The target is a RusA family crossover junction endodeoxyribonuclease from Streptococcus, or possibly one domain of it. Enzymes of this family cut four-way DNA junctions.

Target sequence: MKLTLNIEPKPQSRPRLAVVRGRASAYEKNDMRLWRRQCALLVRNQWKGKKHDAALKVKATFYIKPTKQLLNTKYKRPMLEAETIPVATLPDTDNYIKSLFDSISDAGCVWTDDGRVSEIWAKKVYSLNPRIEVEIEELHE

Starting design, a 69-residue minibinder: QNDLIKMQKKQVKKIKISDITKQQFKKAVKKELKKNGSKHFSKETMELFLEWMLELYDDYQEEKRRRRQ

Backbone model:
Amino acid sequence: MKLTLNIEPKPQSRPRLAVVRGRASAYEKNDMRLWRRQCALLVRNQWKGKKHDAALKVKATFYIKPTKQLLNTKYKRPMLEAETIPVATLPDTDNYIKSLFDSISDAGCVWTDDGRVSEIWAKKVYSLNPRIEVEIEELHE
Amino acid sequence: QNDLIKMQKKQVKKIKISDITKQQFKKAVKKELKKNGSKHFSKETMELFLEWMLELYDDYQEEKRRRRQ
Repeated sequence: MKLTLNIEPKPQSRPRLAVVRGRASAYEKNDMRLWRRQCALLVRNQWKGKKHDAALKVKATFYIKPTKQLLNTKYKRPMLEAETIPVATLPDTDNYIKSLFDSISDAGCVWTDDGRVSEIWAKKVYSLNPRIEVEIEELHE
Repeated sequence: QNDLIKMQKKQVKKIKISDITKQQFKKAVKKELKKNGSKHFSKETMELFLEWMLELYDDYQEEKRRRRQ
């Protein structure tokens, strides 16, 4: 089943540190939690399939907003419009996978837990239409 | 959909700019869901949304406490 999540991809952020009773402790930024819950609502609204409890394959494409430099580079515009320009900079792709998977888990309707994901394929590319496309299917045994 | 995301942003703003209590906030969220939510969203989705909004309330109250320290 394929989902199109019309939200700007956000990578998992590092926990912030705070001092509580003279000791450092870690906490999650509220903007990270807010984004994750927004993404989860999009997943829940679109998901029409069963809740999977079997081994899964996931294919994810993160469509990243172009830089100003890329927007001003005329000869690259056809490739930008075709969404074929890979993003080869920070943030790392695995941080995008982490935030997406946490959002899918929070939605509560797609899988028992993300440990069911046995196979994953992911990429990040520049796009004039930032979004996340994710495809989830059961693996054959 | 976009409607729940708009509701979420609106309600988070109330937490940030006012001294609303958790009970007052819960009532405000329930009122908005009753007005607009039942026509478009399942009971389960509305219950999840309410649960998440109350967790966000607690998170922002903790953030406020940390900023005072």

The site is mainly one helical face of the target, from N30 to N45, with D106 alongside. Its middle offers the nonpolar side chains of L34, A40, L41 and L42, bordered by the positive charges of R33, R37 and R44. The starting binder meets this face with its first and third helices. Every structure and binding outcome here comes from computation, not from experiment.

Each step mutates the binder and compares it with the parent, the best design up to that point.

## Step 1: S42T/T45A/D59E

In the binder, loop residue S42 has no steady contact, T45 lies against target R44 and hydrogen-bonds to it, and D59 forms a salt bridge with target R33. Introduce S42T/T45A/D59E and what you get is an improvement in predicted binding.

The binder shifts. T42 hydrogen-bonds to target N45, A45 sits against target R44 and N45, and E59 keeps the salt bridge. Binder H40 and F41 also reach target N45, and binder L48 meets target L41, while some contacts with target L42 and N30 are lost. A smaller side chain at 45 may let the loop draw closer, but no mutation can be credited separately. All three carry forward.

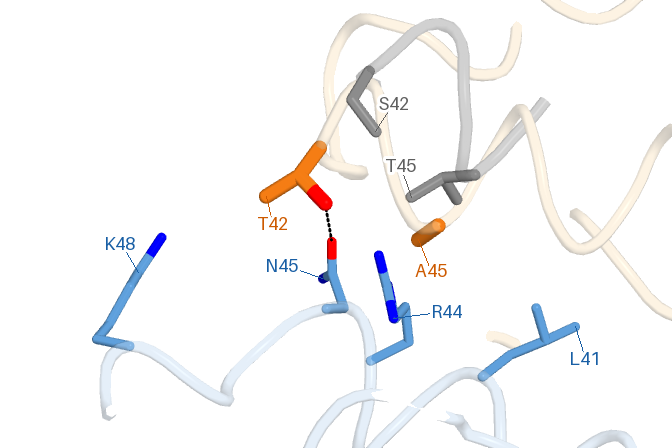
T45A and S42T near target L41, R44, N45 and K48, with old side chains in gray, new ones in orange and target residues in blue. Throughout, dashed lines are the polar contacts of just the one model drawn; the text counts only contacts that most of the models share.

## Step 2: Q8F

Q8, in the binder's first helix, touches only target L34. The Q8F variant's predicted affinity for the target increases sharply.

The pose shifts again, and the ring spans target L34, R37, Q38 and L41. Binder L4, I5 and V12 gain contacts with target N45, L42 and L34 respectively, though binder T42 gives up a hydrogen bond to N45. Phenylalanine probably covers nonpolar surface, including the carbon stems of R37 and Q38, that suits a polar glutamine poorly. This variant becomes the parent.

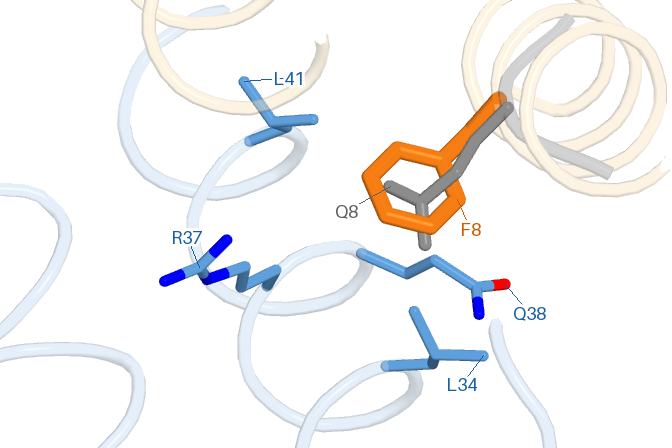
Q8F among target L34, R37, Q38 and L41, with the old binder laid onto the new pose.

## Step 3: A45K/L56F

Both positions are in the binder's third helix, A45 against target R44 and N45, and L56 against target L34. The A45K/L56F variant is predicted to bind the target far worse.

It has no reliable modelled placement, so there are no new contacts to read. Lysine would put a long, positive side chain beside target R44, and phenylalanine could crowd L34. Either might be responsible, and the parent stays.

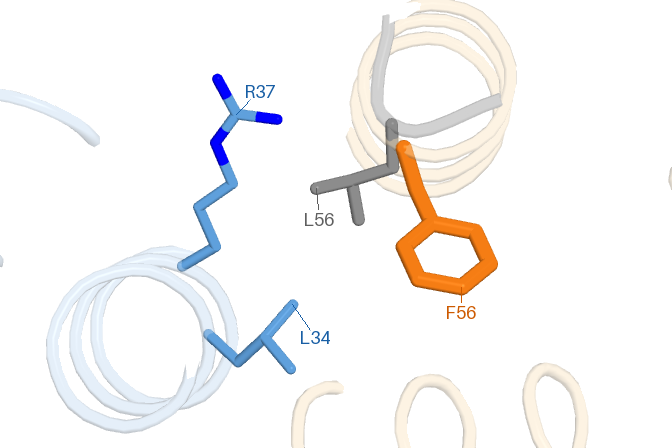
L56F near target L34 and R37, with the variant laid onto the earlier design's pose.

## Step 4: I5L

Binder I5, in the first helix, contacts target I7, Q38 and L42. Introduce I5L and what you get is a steep decline in predicted binding.

Leucine retains only Q38. Binder V12 and L56 also lose target L34, and binder L4 loses target N45. Leucine and isoleucine are equal in size but branch at different carbons, so shape seems to matter here beyond hydrophobicity. I5 is kept.

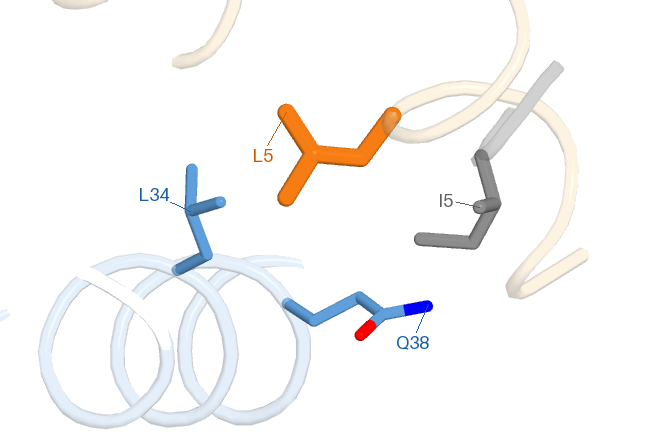
I5L near target L34 and Q38, with the old binder laid onto the new pose.

## Step 5: I5T/E59L

Binder I5 rests on target I7, Q38 and L42, while binder E59 pairs with target R33. The I5T/E59L variant's computed affinity for the target falls a long way.

The complex cannot be modelled with confidence. Threonine branches like isoleucine but is smaller and polar, and leucine cannot form a salt bridge. The two possible costs cannot be separated, and neither mutation is kept.

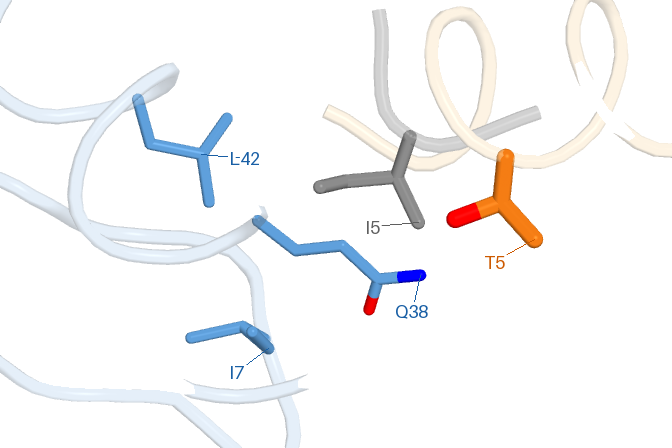
I5T beside target I7, Q38 and L42.

## Step 6: L4Q/V12F/E59I

Binder L4 touches target L41 and N45, binder V12 touches target L34, and binder E59 makes its salt bridge to target R33. The L4Q/V12F/E59I variant is expected to bind the target much more weakly.

No dependable pose emerges. The mutations put a polar group on a nonpolar contact, add bulk near L34 and remove a charge pair, any of which could hurt. The parent is unchanged.

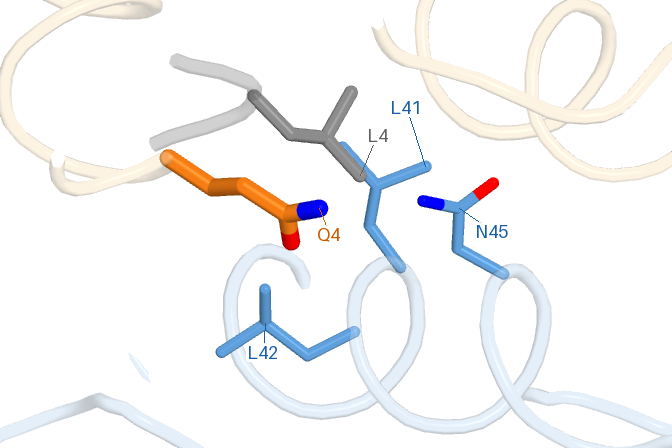
L4Q beside target L41, L42 and N45.

## Step 7: L4F

L4, near the start of the binder's first helix, lies against target L41 and N45. Introduce L4F and what you get is a decline in modelled binding.

The ring touches the same residues, so the contacts do not explain the loss. It may fit this spot less comfortably than leucine, which stays.

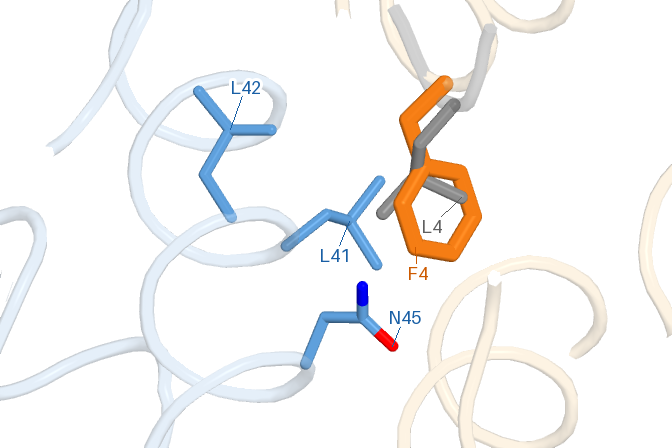
L4F beside target L41, L42 and N45.

## Step 8: F49M

From the binder's third helix, F49 presses on target L41. The F49M variant's predicted affinity for the target decreases greatly.

Methionine still reaches L41, and binder T42 regains a hydrogen bond to target N45. However, binder L4 loses target L41 and N45, and binder I5 loses target L42. Because the losses fall on the first helix, the rigid ring may help hold that helix in position, a job a flexible methionine would do less well. F49 is retained.

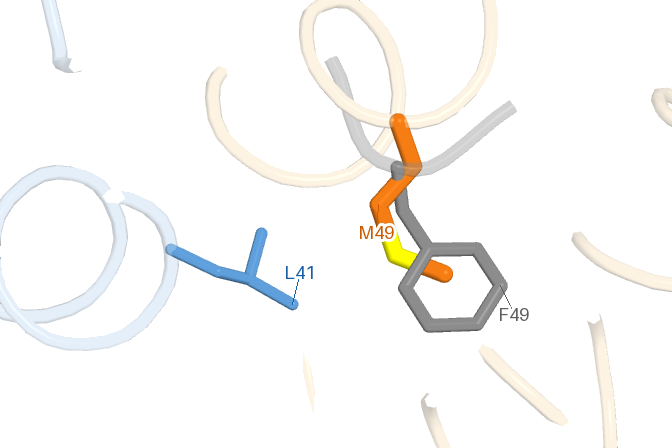
F49M next to target L41.

## Step 9: A45I/R67M

Binder A45 sits against target R44 and N45, whereas R67, at the end of the third helix, has no lasting contact. The A45I/R67M variant binds the target far worse in the prediction.

Its position on the target is uncertain. A45I is the likelier cause because it lies in the interface, though this step alone cannot establish that. Both mutations are dropped.

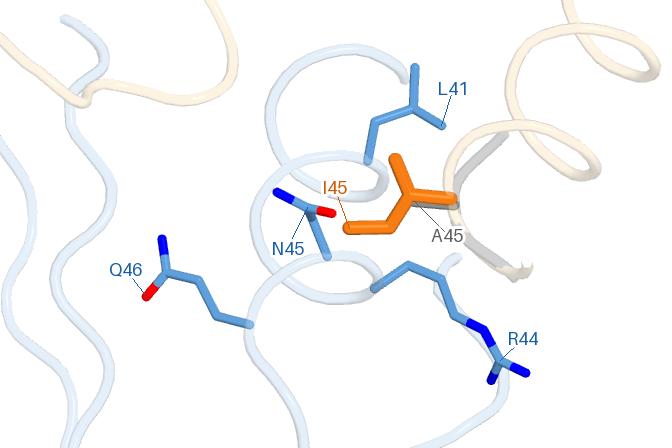
A45I near target L41, R44, N45 and Q46, with the variant laid onto the earlier design's pose.

## Step 10: A45I

The same alanine, next to target R44 and N45, now changes alone. Introduce A45I and what you get is a large drop in predicted binding.

Again there is no trustworthy pose, so A45I is enough to cause the loss without R67M. Space here is probably tight: the starting design accommodates threonine, but every variant with the larger isoleucine or lysine fares badly. A45 stays.

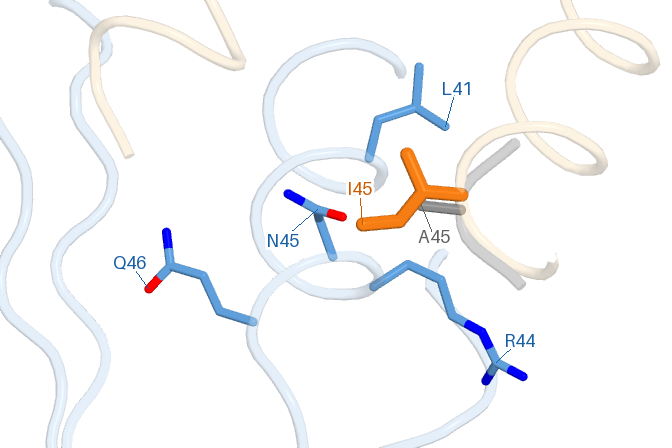
A45I on its own near target L41, R44, N45 and Q46, with the variant laid onto the earlier design's pose.

## Step 11: W52Q/E59W

Binder W52, midway along the third helix, covers target R37, A40, L41 and D106, and binder E59 pairs with target R33. The W52Q/E59W variant's expected affinity for the target decreases steeply.

The prediction settles on no convincing complex. Glutamine gives up a broad aromatic surface, and tryptophan at 59 replaces a charge with bulk. Every variant lacking an acid at 59 has done badly, but each carries other mutations, so the evidence is only suggestive. The parent stands.

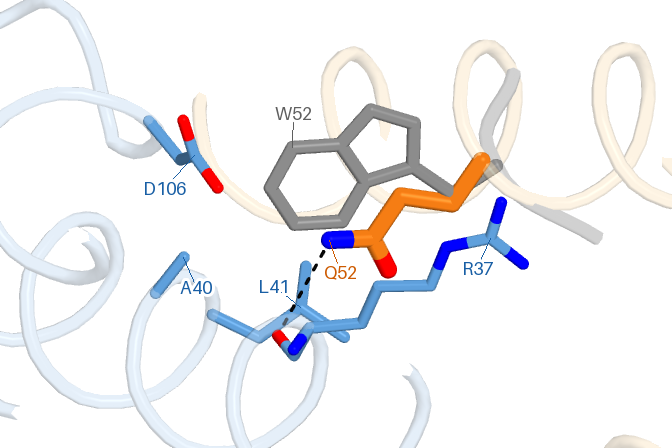
W52Q among target R37, A40, L41 and D106.

## Step 12: E55A

E55, in the binder's third helix, forms a salt bridge with target R37. The E55A variant is predicted to bind the target far less well.

Alanine makes no steady contact, the pose shifts, and binder L4 loses target N45. With no other mutation present, this is the most direct evidence that pairing an acid with a target arginine helps anchor the binder. E55 is kept.

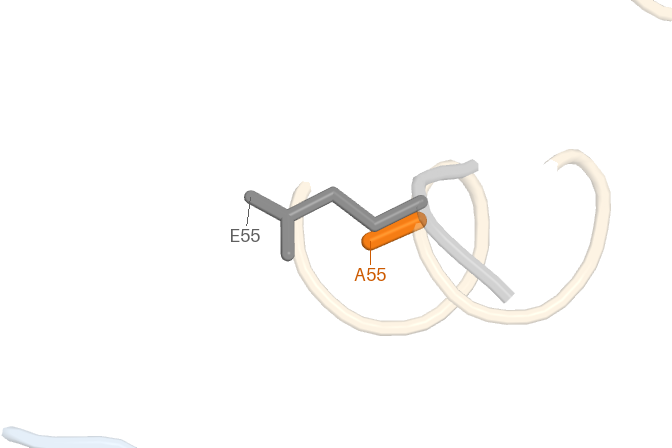
E55A, with the old binder laid onto the new pose and no target residue close enough to be drawn.

## Step 13: Q1D/L4Y/E63D

Binder Q1 touches target L42 and hydrogen-bonds to target Q46. Binder L4 contacts target L41 and N45, and binder E63 only grazes target N30. Introduce Q1D/L4Y/E63D and what you get is a severe decline in computed binding.

D1 just brushes target N6 and L42, and neither Y4 nor D63 holds a contact. Binder F8 loses target L41, and binder V12 and L56 lose target L34. The first helix appears to loosen, perhaps because tyrosine fits poorly at 4, though the blame cannot be assigned. None of these carries forward.

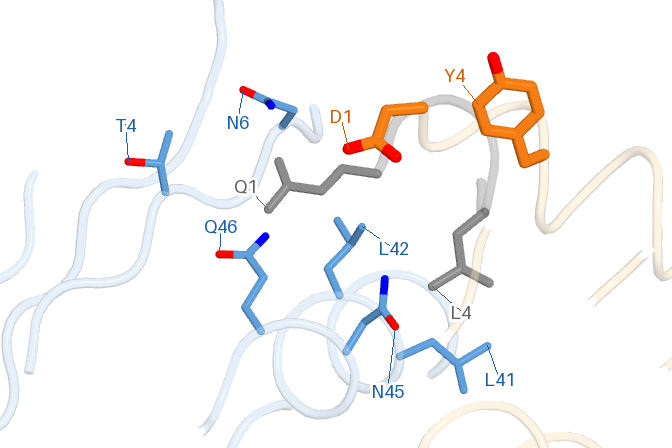
L4Y and Q1D near target T4, N6, L41, L42, N45 and Q46.

## Step 14: F41M/W52Y

Binder F41, in the loop before the third helix, touches target N45, and binder W52 lies across target R37, A40, L41 and D106. The F41M/W52Y variant's predicted affinity for the target increases.

M41 keeps the contact with N45. Y52 still covers R37, A40 and L41, and adds a hydrogen bond to the backbone of D106. Tyrosine plausibly suits this spot by offering a ring to the nonpolar surface and a hydroxyl to its polar edge, but the gain belongs to the pair. This variant becomes the parent.

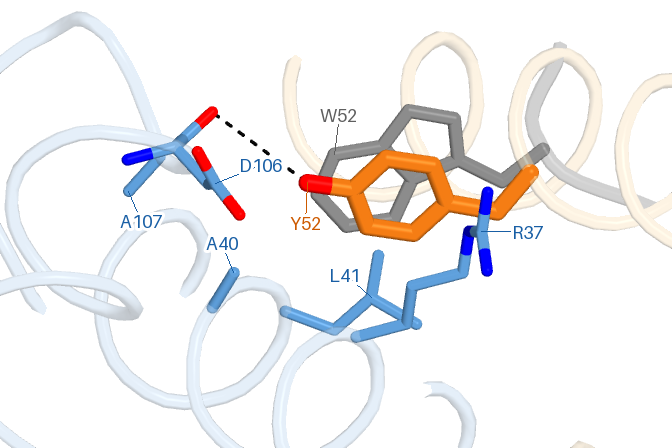
W52Y among target R37, A40, L41, D106 and A107.

## Step 15: L4F/K43E/E51K

Binder L4 rests on target L41 and N45, while K43 and E51, in the third helix, have no steady partners on the target. The L4F/K43E/E51K variant is modelled as binding the target worse.

F4 adds a contact with target L42, and the reversed charges remain out of contact. L4F is the natural suspect, given step 7. The parent is retained.

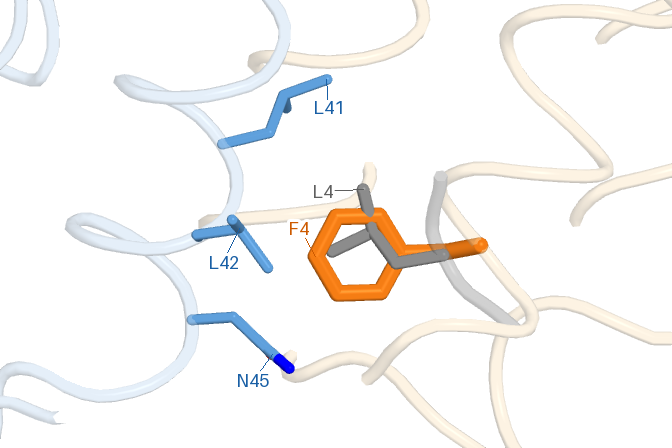
L4F, from the triple variant, beside target L41, L42 and N45.

## Step 16: L4F

Binder L4, against target L41 and N45, now changes alone in the new parent. Introduce L4F and what you get is a large decline in predicted binding.

The ring again touches target L41, L42 and N45, so touching more residues does not guarantee a better fit. The contacts explain neither the loss nor why it exceeds that of step 15. Leucine stays, having outranked every alternative tried here.

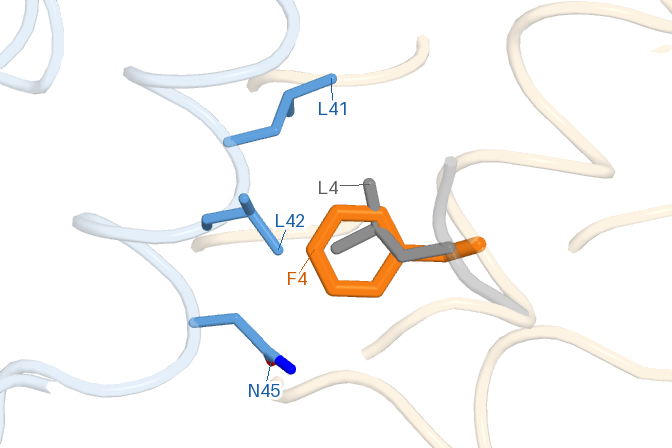
L4F as a single mutation beside target L41, L42 and N45.

## Step 17: K43E

K43, at the start of the binder's third helix, makes no consistent contact with the target. The K43E variant's predicted affinity for the target is roughly maintained.

Glutamate finds no partner either, which probably explains why reversing the charge matters so little. The parent stays.

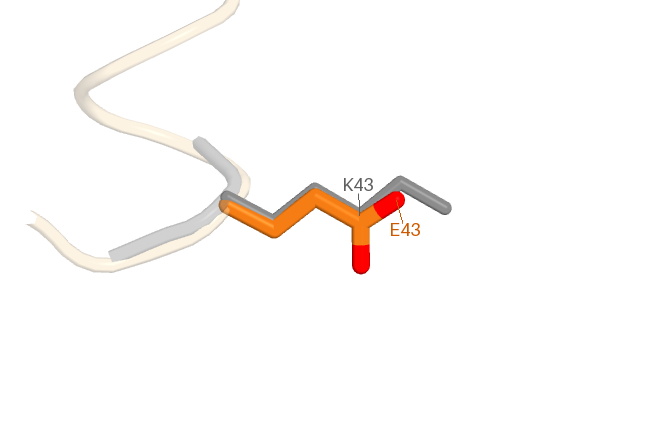
K43E, with no target residue close enough to be drawn.

## The resulting design

The best design is the step 14 variant, carrying Q8F/F41M/S42T/T45A/W52Y/D59E. It is predicted to bind far better than the start, and its interface is modelled with confidence.

Final sequence: QNDLIKMFKKQVKKIKISDITKQQFKKAVKKELKKNGSKHMTKEAMELFLEYMLELYDEYQEEKRRRRQ

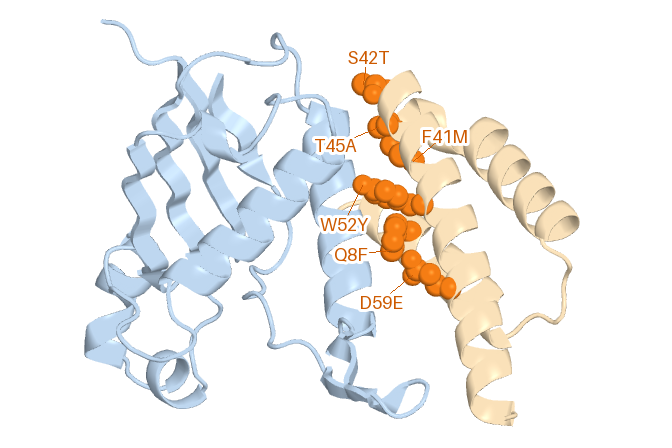
The whole final complex, with the target in pale blue, the binder in pale orange and side chains that differ from the start as orange spheres.

## What this target wants

The predictions favor a closely fitted nonpolar cover over target L34, L41 and L42. Binder F8 is central to it and gives the clearest gain from a single mutation. Around it, they favor leucine at 4, isoleucine at 5 and phenylalanine at 49. Binder V12 and L56 meet target L34, though neither is tested alone. At binder position 52, the best design has a tyrosine that covers target R37, A40 and L41 and hydrogen-bonds to the D106 backbone.

At the edges, the predictions favor acids facing the target's arginines. Binder E55 pairs with R37, and E59, on less direct evidence, is also worth keeping, pairing with both R33 and R37 in the final design. A small residue at binder position 45 appears to let the backbone of binder H40 and T42 hydrogen-bond to target N45.

They disfavor bulk at binder position 45, aromatic rings at 4 and loss of the acid at 55. Even mild-looking swaps such as I5L and F49M are costly in the models, while reversing the charge at 43, which has no steady target contact, makes little difference.